The target was an IS110 family transposase from Alphaproteobacteria, possibly a single domain of it.

Target sequence: MDQNSTIIAVVELSQSSWLVAGMLPGVERQPRKKLEPNPERLLGLLHRWRDEAVKASRTITRIALAFEAGRSPPRYRVEENL

Starting nanobody, numbered sequentially along the chain: QVQLQESGGGLVQPGGSLRLSCIASGRTDSADEQGWFRQVPGKERTFVSGILWIAGYPYYVNSVKGRFTISRDRAKNTVYLQMNSLKPEDTAVYYCAALDLRGLRDYWGQGTQVTVSS

Co-folded model of the target and the binder:
Amino acid sequence: MDQNSTIIAVVELSQSSWLVAGMLPGVERQPRKKLEPNPERLLGLLHRWRDEAVKASRTITRIALAFEAGRSPPRYRVEENL
Amino acid sequence: QVQLQESGGGLVQPGGSLRLSCIASGRTDSADEQGWFRQVPGKERTFVSGILWIAGYPYYVNSVKGRFTISRDRAKNTVYLQMNSLKPEDTAVYYCAALDLRGLRDYWGQGTQVTVSS
Repeated sequence: MDQNSTIIAVVELSQSSWLVAGMLPGVERQPRKKLEPNPERLLGLLHRWRDEAVKASRTITRIALAFEAGRSPPRYRVEENL
Repeated sequence: QVQLQESGGGLVQPGGSLRLSCIASGRTDSADEQGWFRQVPGKERTFVSGILWIAGYPYYVNSVKGRFTISRDRAKNTVYLQMNSLKPEDTAVYYCAALDLRGLRDYWGQGTQVTVSS
């Protein structure tokens, strides 16, 4: 996997909000965003993060996405799409 | 592309129940999340409930928790929304959606009307 072309997003799920942390190629800070539990909002955020990486002169070929419910156990993760 | 078809809408009295179904066809294996949104005429479409497709993890807007249950049948590529204890404020057109979050795409059905009235 080429880390210079992959956005990594981790979503911590809760009843009232989704906390999203990203690692964007070419962007030094690790962006974080608190969202309402709404998948359309998450989709919009991922669109914006792709645009930010492109502005930093990166080609994005993949988004790796993981969801965590913050409970122990069970926990779950969405497999990276390869 | 993904095609979505809703069914199960109708007219019901307050306190009643309906079960919505959403059958997906096409390249359905790319969607990360499927769920339901609803829209009252003149207002924005709003989120109701979703399920992470692979893990089967359900989530809900607060106003429907305890009354609505989302589930899926992977073999049939179908998502269900069981709606109990229906209230007049649940009256809306309900849309099924499939989101390919990693591909930055979404797909929508045509909608099914749910009316809760005396």

All structures and outcomes here were computed from predicted complexes, and none was measured.

The first variant, R102N/L104E, changed two CDR3 residues. R102 had lain against the target's L65 and V78 and hydrogen-bonded to its E79 backbone. L104 had contacted the target's L46, H47, R50 and I63, with a backbone hydrogen bond to H47. As a result of the swaps, much predicted affinity was lost. No reliable pose emerged; a charged glutamate may have suited that largely nonpolar patch poorly.

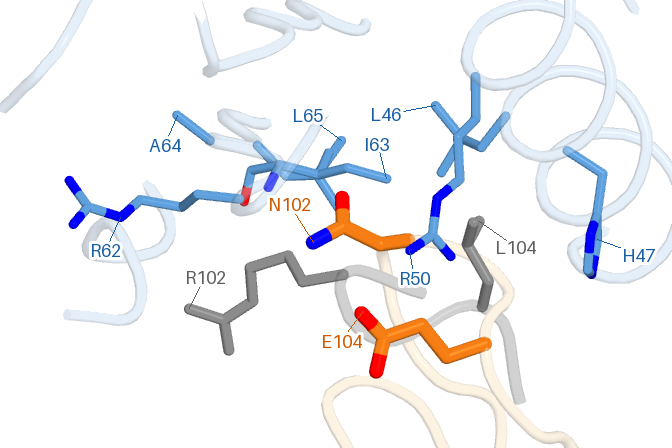
R102N/L104E overlaid on the earlier pose near target L46, H47, R50 and L65, with old side chains gray, new ones orange and target residues blue. Here and below, any dashes link polar atoms that lie close in one sampled model; the text goes by what most predictions agree on, which may be fewer bonds.

A55V/R102G enlarged a CDR2 alanine beside the target's Y76 and removed the same arginine. Against the starting design, modelled binding was far inferior. The complex was too uncertain to separate crowding at 55 from lost contacts at 102.

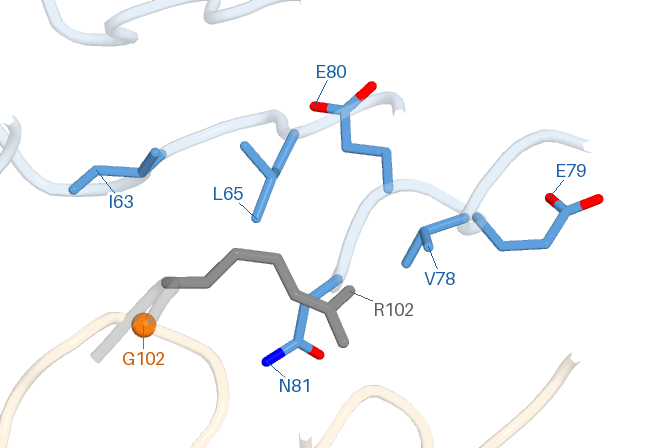
R102G overlaid on the earlier pose near target L65, V78 and E79.

With A55I/R102S, at the same two sites, the binder was expected to bind much less tightly. Again no dependable pose formed. A branched side chain may not have fitted beside the target's Y76, though both variants also lacked R102.

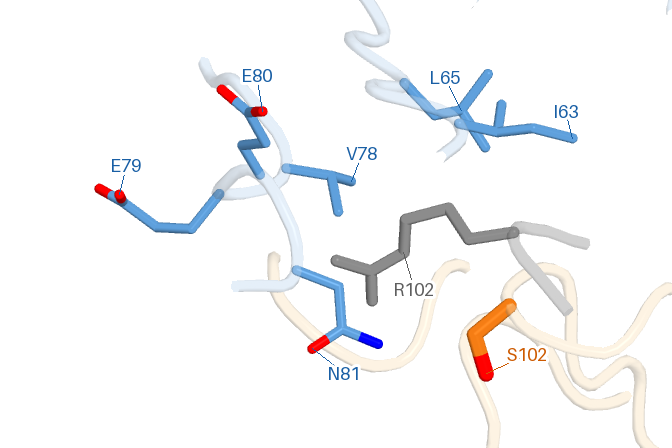
R102S overlaid on the earlier pose near target L65, V78 and E79.

Y57F/L101F/R105K altered CDR2's Y57, which met the target's L13 and A69, and two CDR3 residues: L101, against target L42, L43 and L65, and R105, which grazed L43. Predicted affinity fell sharply. The model could not place the binder convincingly, leaving the cause open.

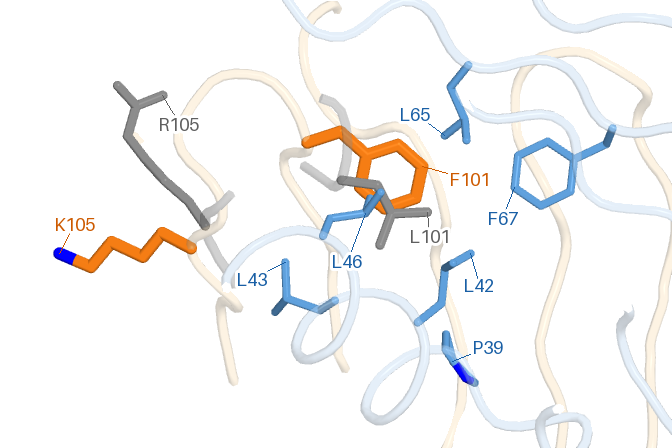
L101F/R105K overlaid on the earlier pose near target L42, L43, L65 and F67.

D100I/L104G replaced a CDR3 aspartate that only brushed the target's L43, along with the leucine beside target L46 and I63. Computed binding proved far inferior to the starting design's. No trustworthy pose resulted, plausibly because glycine left the leucine's patch uncovered and loosened the loop.

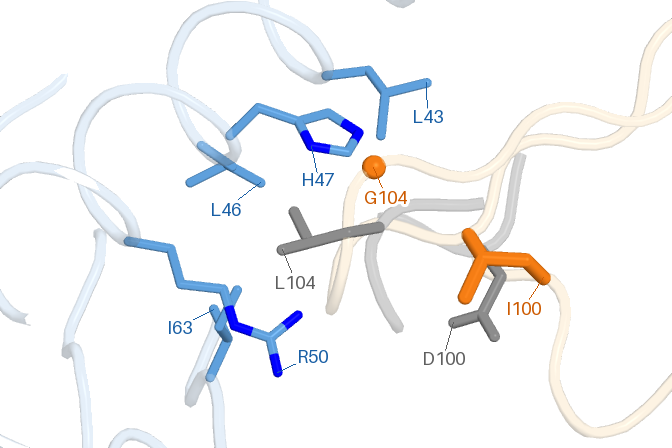
D100I/L104G overlaid on the earlier pose near target L43, L46, H47 and I63.

L52F/L101F enlarged two leucines, CDR2's L52 against the target's F67 and Y76, and L101 against its L42, L43 and L65. The binder was expected to bind more tightly, and this became the best design so far. F52 met target L13, W18 and F67, while F101 kept the leucine's partners and added P39, L46 and F67. The rings probably filled this hydrophobic surface more completely, outweighing R102's lost hydrogen bond. F101 had also appeared in Y57F/L101F/R105K, so its value apparently depended on the accompanying swaps.

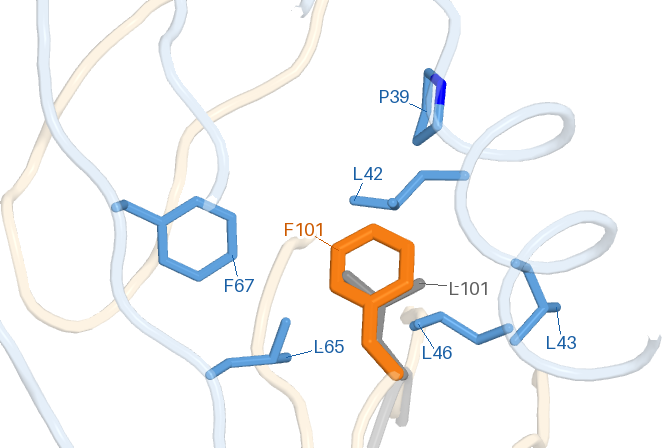
L101F among target P39, L42, L43, L46, L65 and F67.

On that background, Y57L/Y59M/R102M removed both CDR2 tyrosines, Y57 from the target's L13 and A69 and Y59 from its W18 and P37. It also replaced R102, by then against target I63 and L65. A great deal of predicted affinity was lost. The pose was unreliable, perhaps because aliphatic chains could not replace two broad rings.

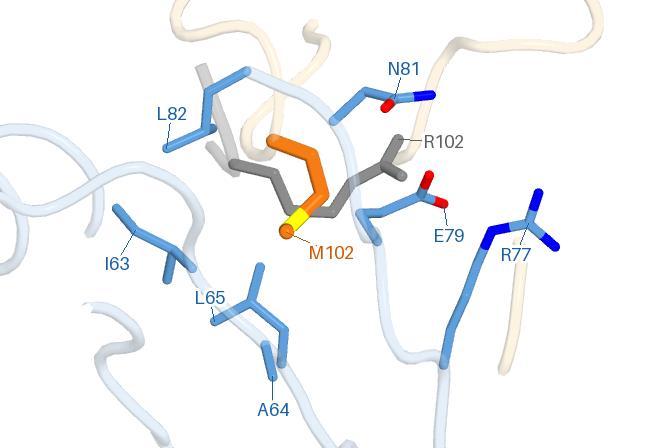
R102M near target I63, L65 and E79.

D100Q/F101L/R102V changed the peripheral D100, the F101 ring among the target's leucines, and R102 beside target I63 and L65. Against the best design so far, modelled binding was much weaker, with no credible pose. Leucine at 101 had supported a pose at the start, so that reversion was probably not the whole explanation.

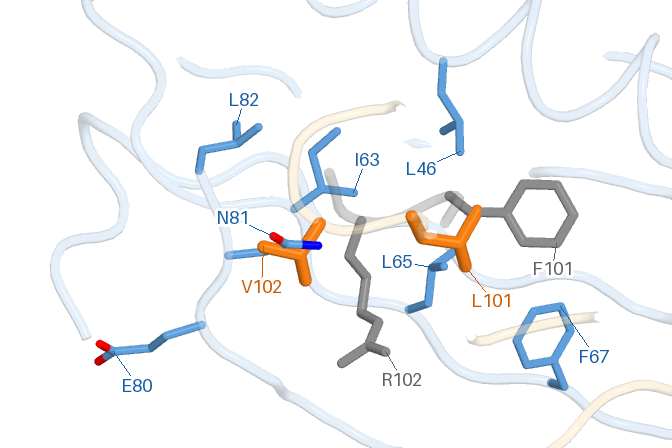
F101L/R102V overlaid on the earlier pose near target L46, I63, L65 and F67.

E33V/Y57V/R102Y changed CDR1's E33, which rested on the target's P39, together with Y57 and R102. The binder was expected to bind far less tightly. V33 still met P39 and Y102 reached target L65, R77 and E79, but V57 made no consistent contact. Valine was probably too short to reach the target's L13 and A69.

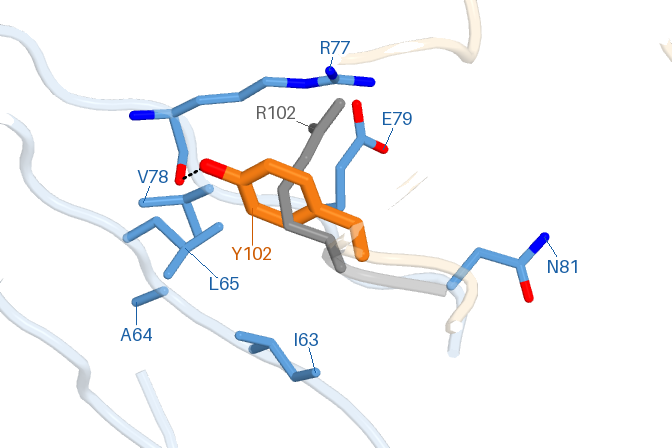
R102Y near target L65, R77 and E79.

R102G/R105L removed two CDR3 arginines, one against the target's I63 and L65 and one skimming its L43. Predicted affinity dropped steeply, and the binder's placement became uncertain. Losing two positive charges may have mattered, but the former contacts did not settle the cause.

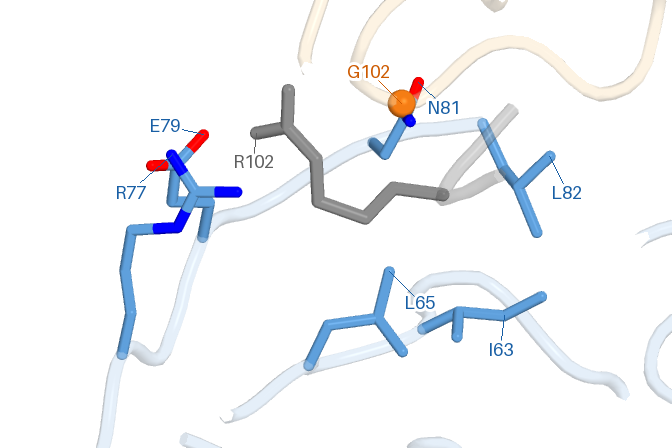
R102G overlaid on the earlier pose near target I63, L65 and E79.

G103R/D106R added two arginines to CDR3. G103 had grazed the target's L82, and D106 had touched its L43 while lying near the like-charged E40. Computed binding was far inferior to that of the best design so far. R106 formed a salt bridge with E40, R103 remained peripheral and the binder's L104 gained contact with L43. These contacts did not explain the loss, though the loop may have needed glycine's flexibility at 103.

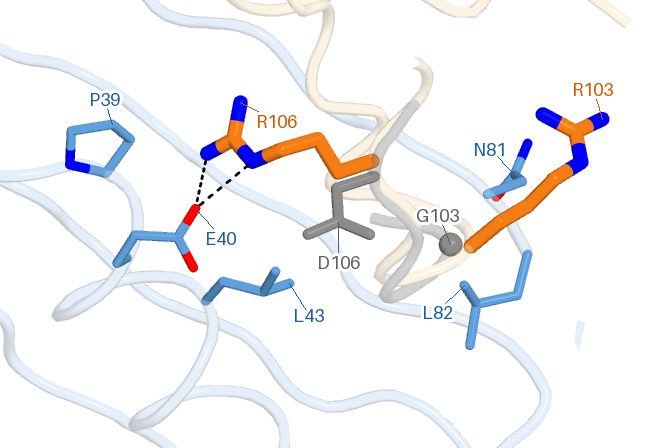
G103R/D106R near target E40, L43 and L82.

L99Y/R102G/D106R combined the swap at 106 with changes to CDR3's L99, against the target's P39 and L43, and R102, against its I63 and L65. Tighter binding was predicted, and this became the best design so far. Y99 kept the leucine's contacts and hydrogen-bonded to target E40, which also formed a salt bridge with R106. G102 made only glancing contacts, and L104 lost its backbone hydrogen bond. Replacing repulsion at E40 with two complementary partners probably helped, although no swap was isolated. The result also showed that R102 was dispensable in this setting.

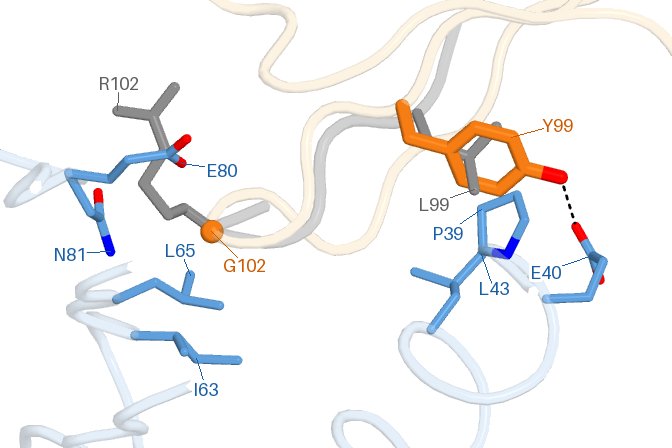
L99Y/R102G near target P39, E40, L43, I63 and L65.

From there, D32F/Y59R/G102R changed CDR1's D32, against the target's F67, and Y59, across its W18, P37 and P39, while restoring the arginine at 102. Much predicted affinity was lost. F32 found no stable partner. R59 kept W18 and hydrogen-bonded to the P37 backbone, but left P39, while the binder's Y57 left target A69. New hydrogen bonds from R102 to target E79 and E80 apparently could not offset the poorer packing.

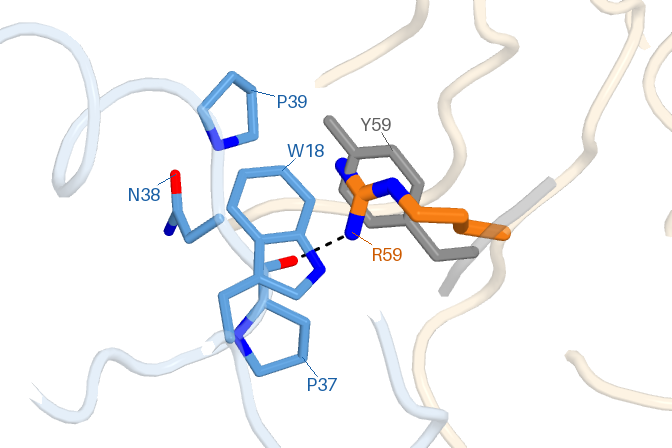
Y59R near target W18, P37 and P39.

D32N/Y99N neutralized the aspartate beside the target's F67 and shortened the tyrosine spanning its P39, E40 and L43. Modelled binding was far inferior to that of the best design so far. N32 retained F67, but N99 only brushed P39, and the binder's F101 lost target L65 and F67. The tyrosine had probably both gripped the helix and helped seat CDR3.

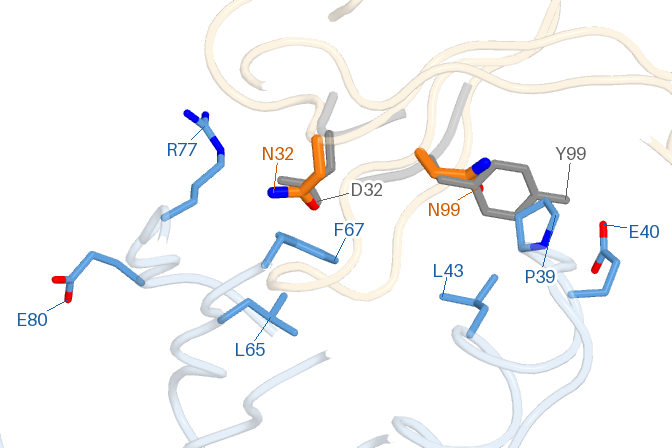
D32N/Y99N near target P39, E40, L43 and F67.

E33I/G102Y/R105M replaced E33, on the target's P39, and the lightly contacting G102 and R105. The binder was expected to bind much less tightly. I33 added target W18, while Y102 and M105 stayed marginal, so the contacts offered no explanation.

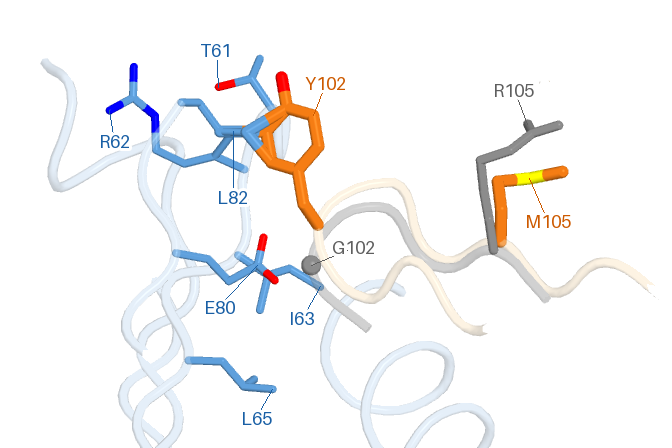
G102Y/R105M near target I63, E80 and L82.

D100R/R106F changed D100, by then without a regular contact, and the arginine paired with the target's E40. Predicted affinity fell heavily. R100 made only fleeting contacts, and F106 lay against target P39, E40 and L43. Both the salt bridge and Y99's hydrogen bond disappeared, suggesting that extra packing could not replace polar partners for E40.

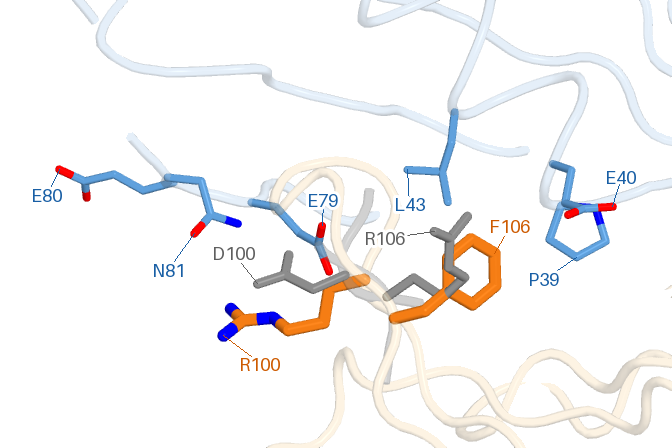
D100R/R106F near target P39, E40 and L43.

D32Y/Y57M/L104Y changed D32 beside the target's F67, L104 beside its L46 and I63, and Y57. That tyrosine, besides meeting target L13 and A69, had by then formed hydrogen bonds to the S14 and Q15 backbone and the Q15 side chain. Computed binding was far weaker than for the best design so far. Y32 added target L65 and Y104 added L82, but M57 kept only L13, and the binder's F101 lost target F67. The missing hydrogen bonds and displaced packing probably outweighed the additions.

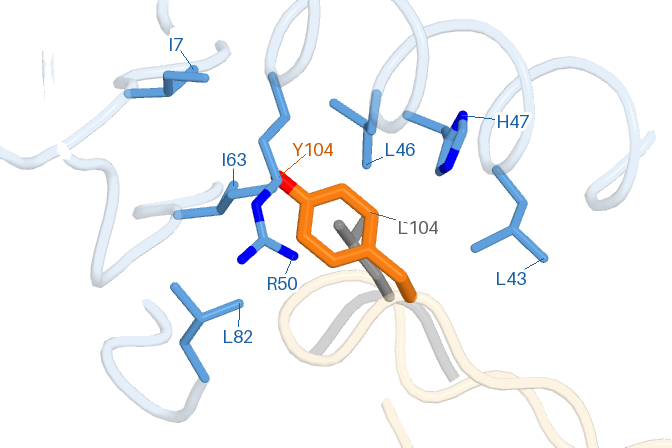
L104Y near target L46, H47, R50, I63 and L82.

The best design overall carried L52F/L99Y/L101F/R102G/D106R. Its interface was modelled with confidence, and it was predicted to bind far better than the start.

Final sequence: QVQLQESGGGLVQPGGSLRLSCIASGRTDSADEQGWFRQVPGKERTFVSGIFWIAGYPYYVNSVKGRFTISRDRAKNTVYLQMNSLKPEDTAVYYCAAYDFGGLRRYWGQGTQVTVSS

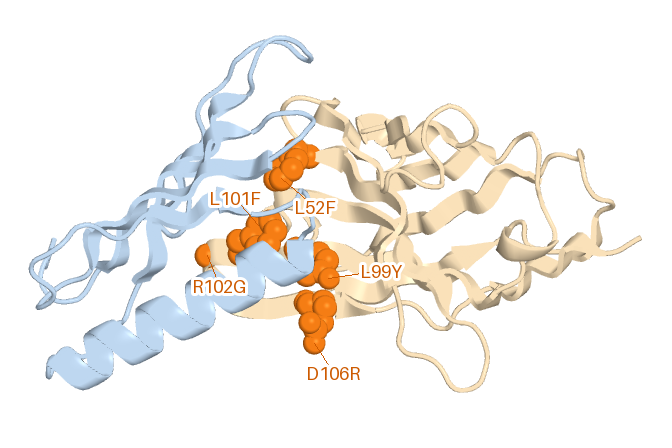
The final complex, with the target pale blue, the binder pale orange and side chains differing from the start as orange spheres.

The predictions favored aromatic coverage of the target's hydrophobic face: binder F52 against L13, W18 and F67, and F101 against P39, L42, L43, L46, L65 and F67. The target's E40 was best served by a hydrogen-bonding ring at binder position 99 and a positive charge at 106. The favored design also kept Y57 at the target's L13–Q15 stretch, Y59 at its W18 and P37, L104 at its L46 and I63, and framework F37 and F47 around its P39.

The predictions argued against replacing those tyrosines or L104, enlarging A55 or G103, and leaving the target's E40 without a polar partner. Extra hydrophobic bulk at binder positions 32, 33 and 102 accompanied no predicted gain. Because swaps always came in groups, these preferences applied to combinations: F101, G102 and R106 each appeared in both improved and much poorer variants.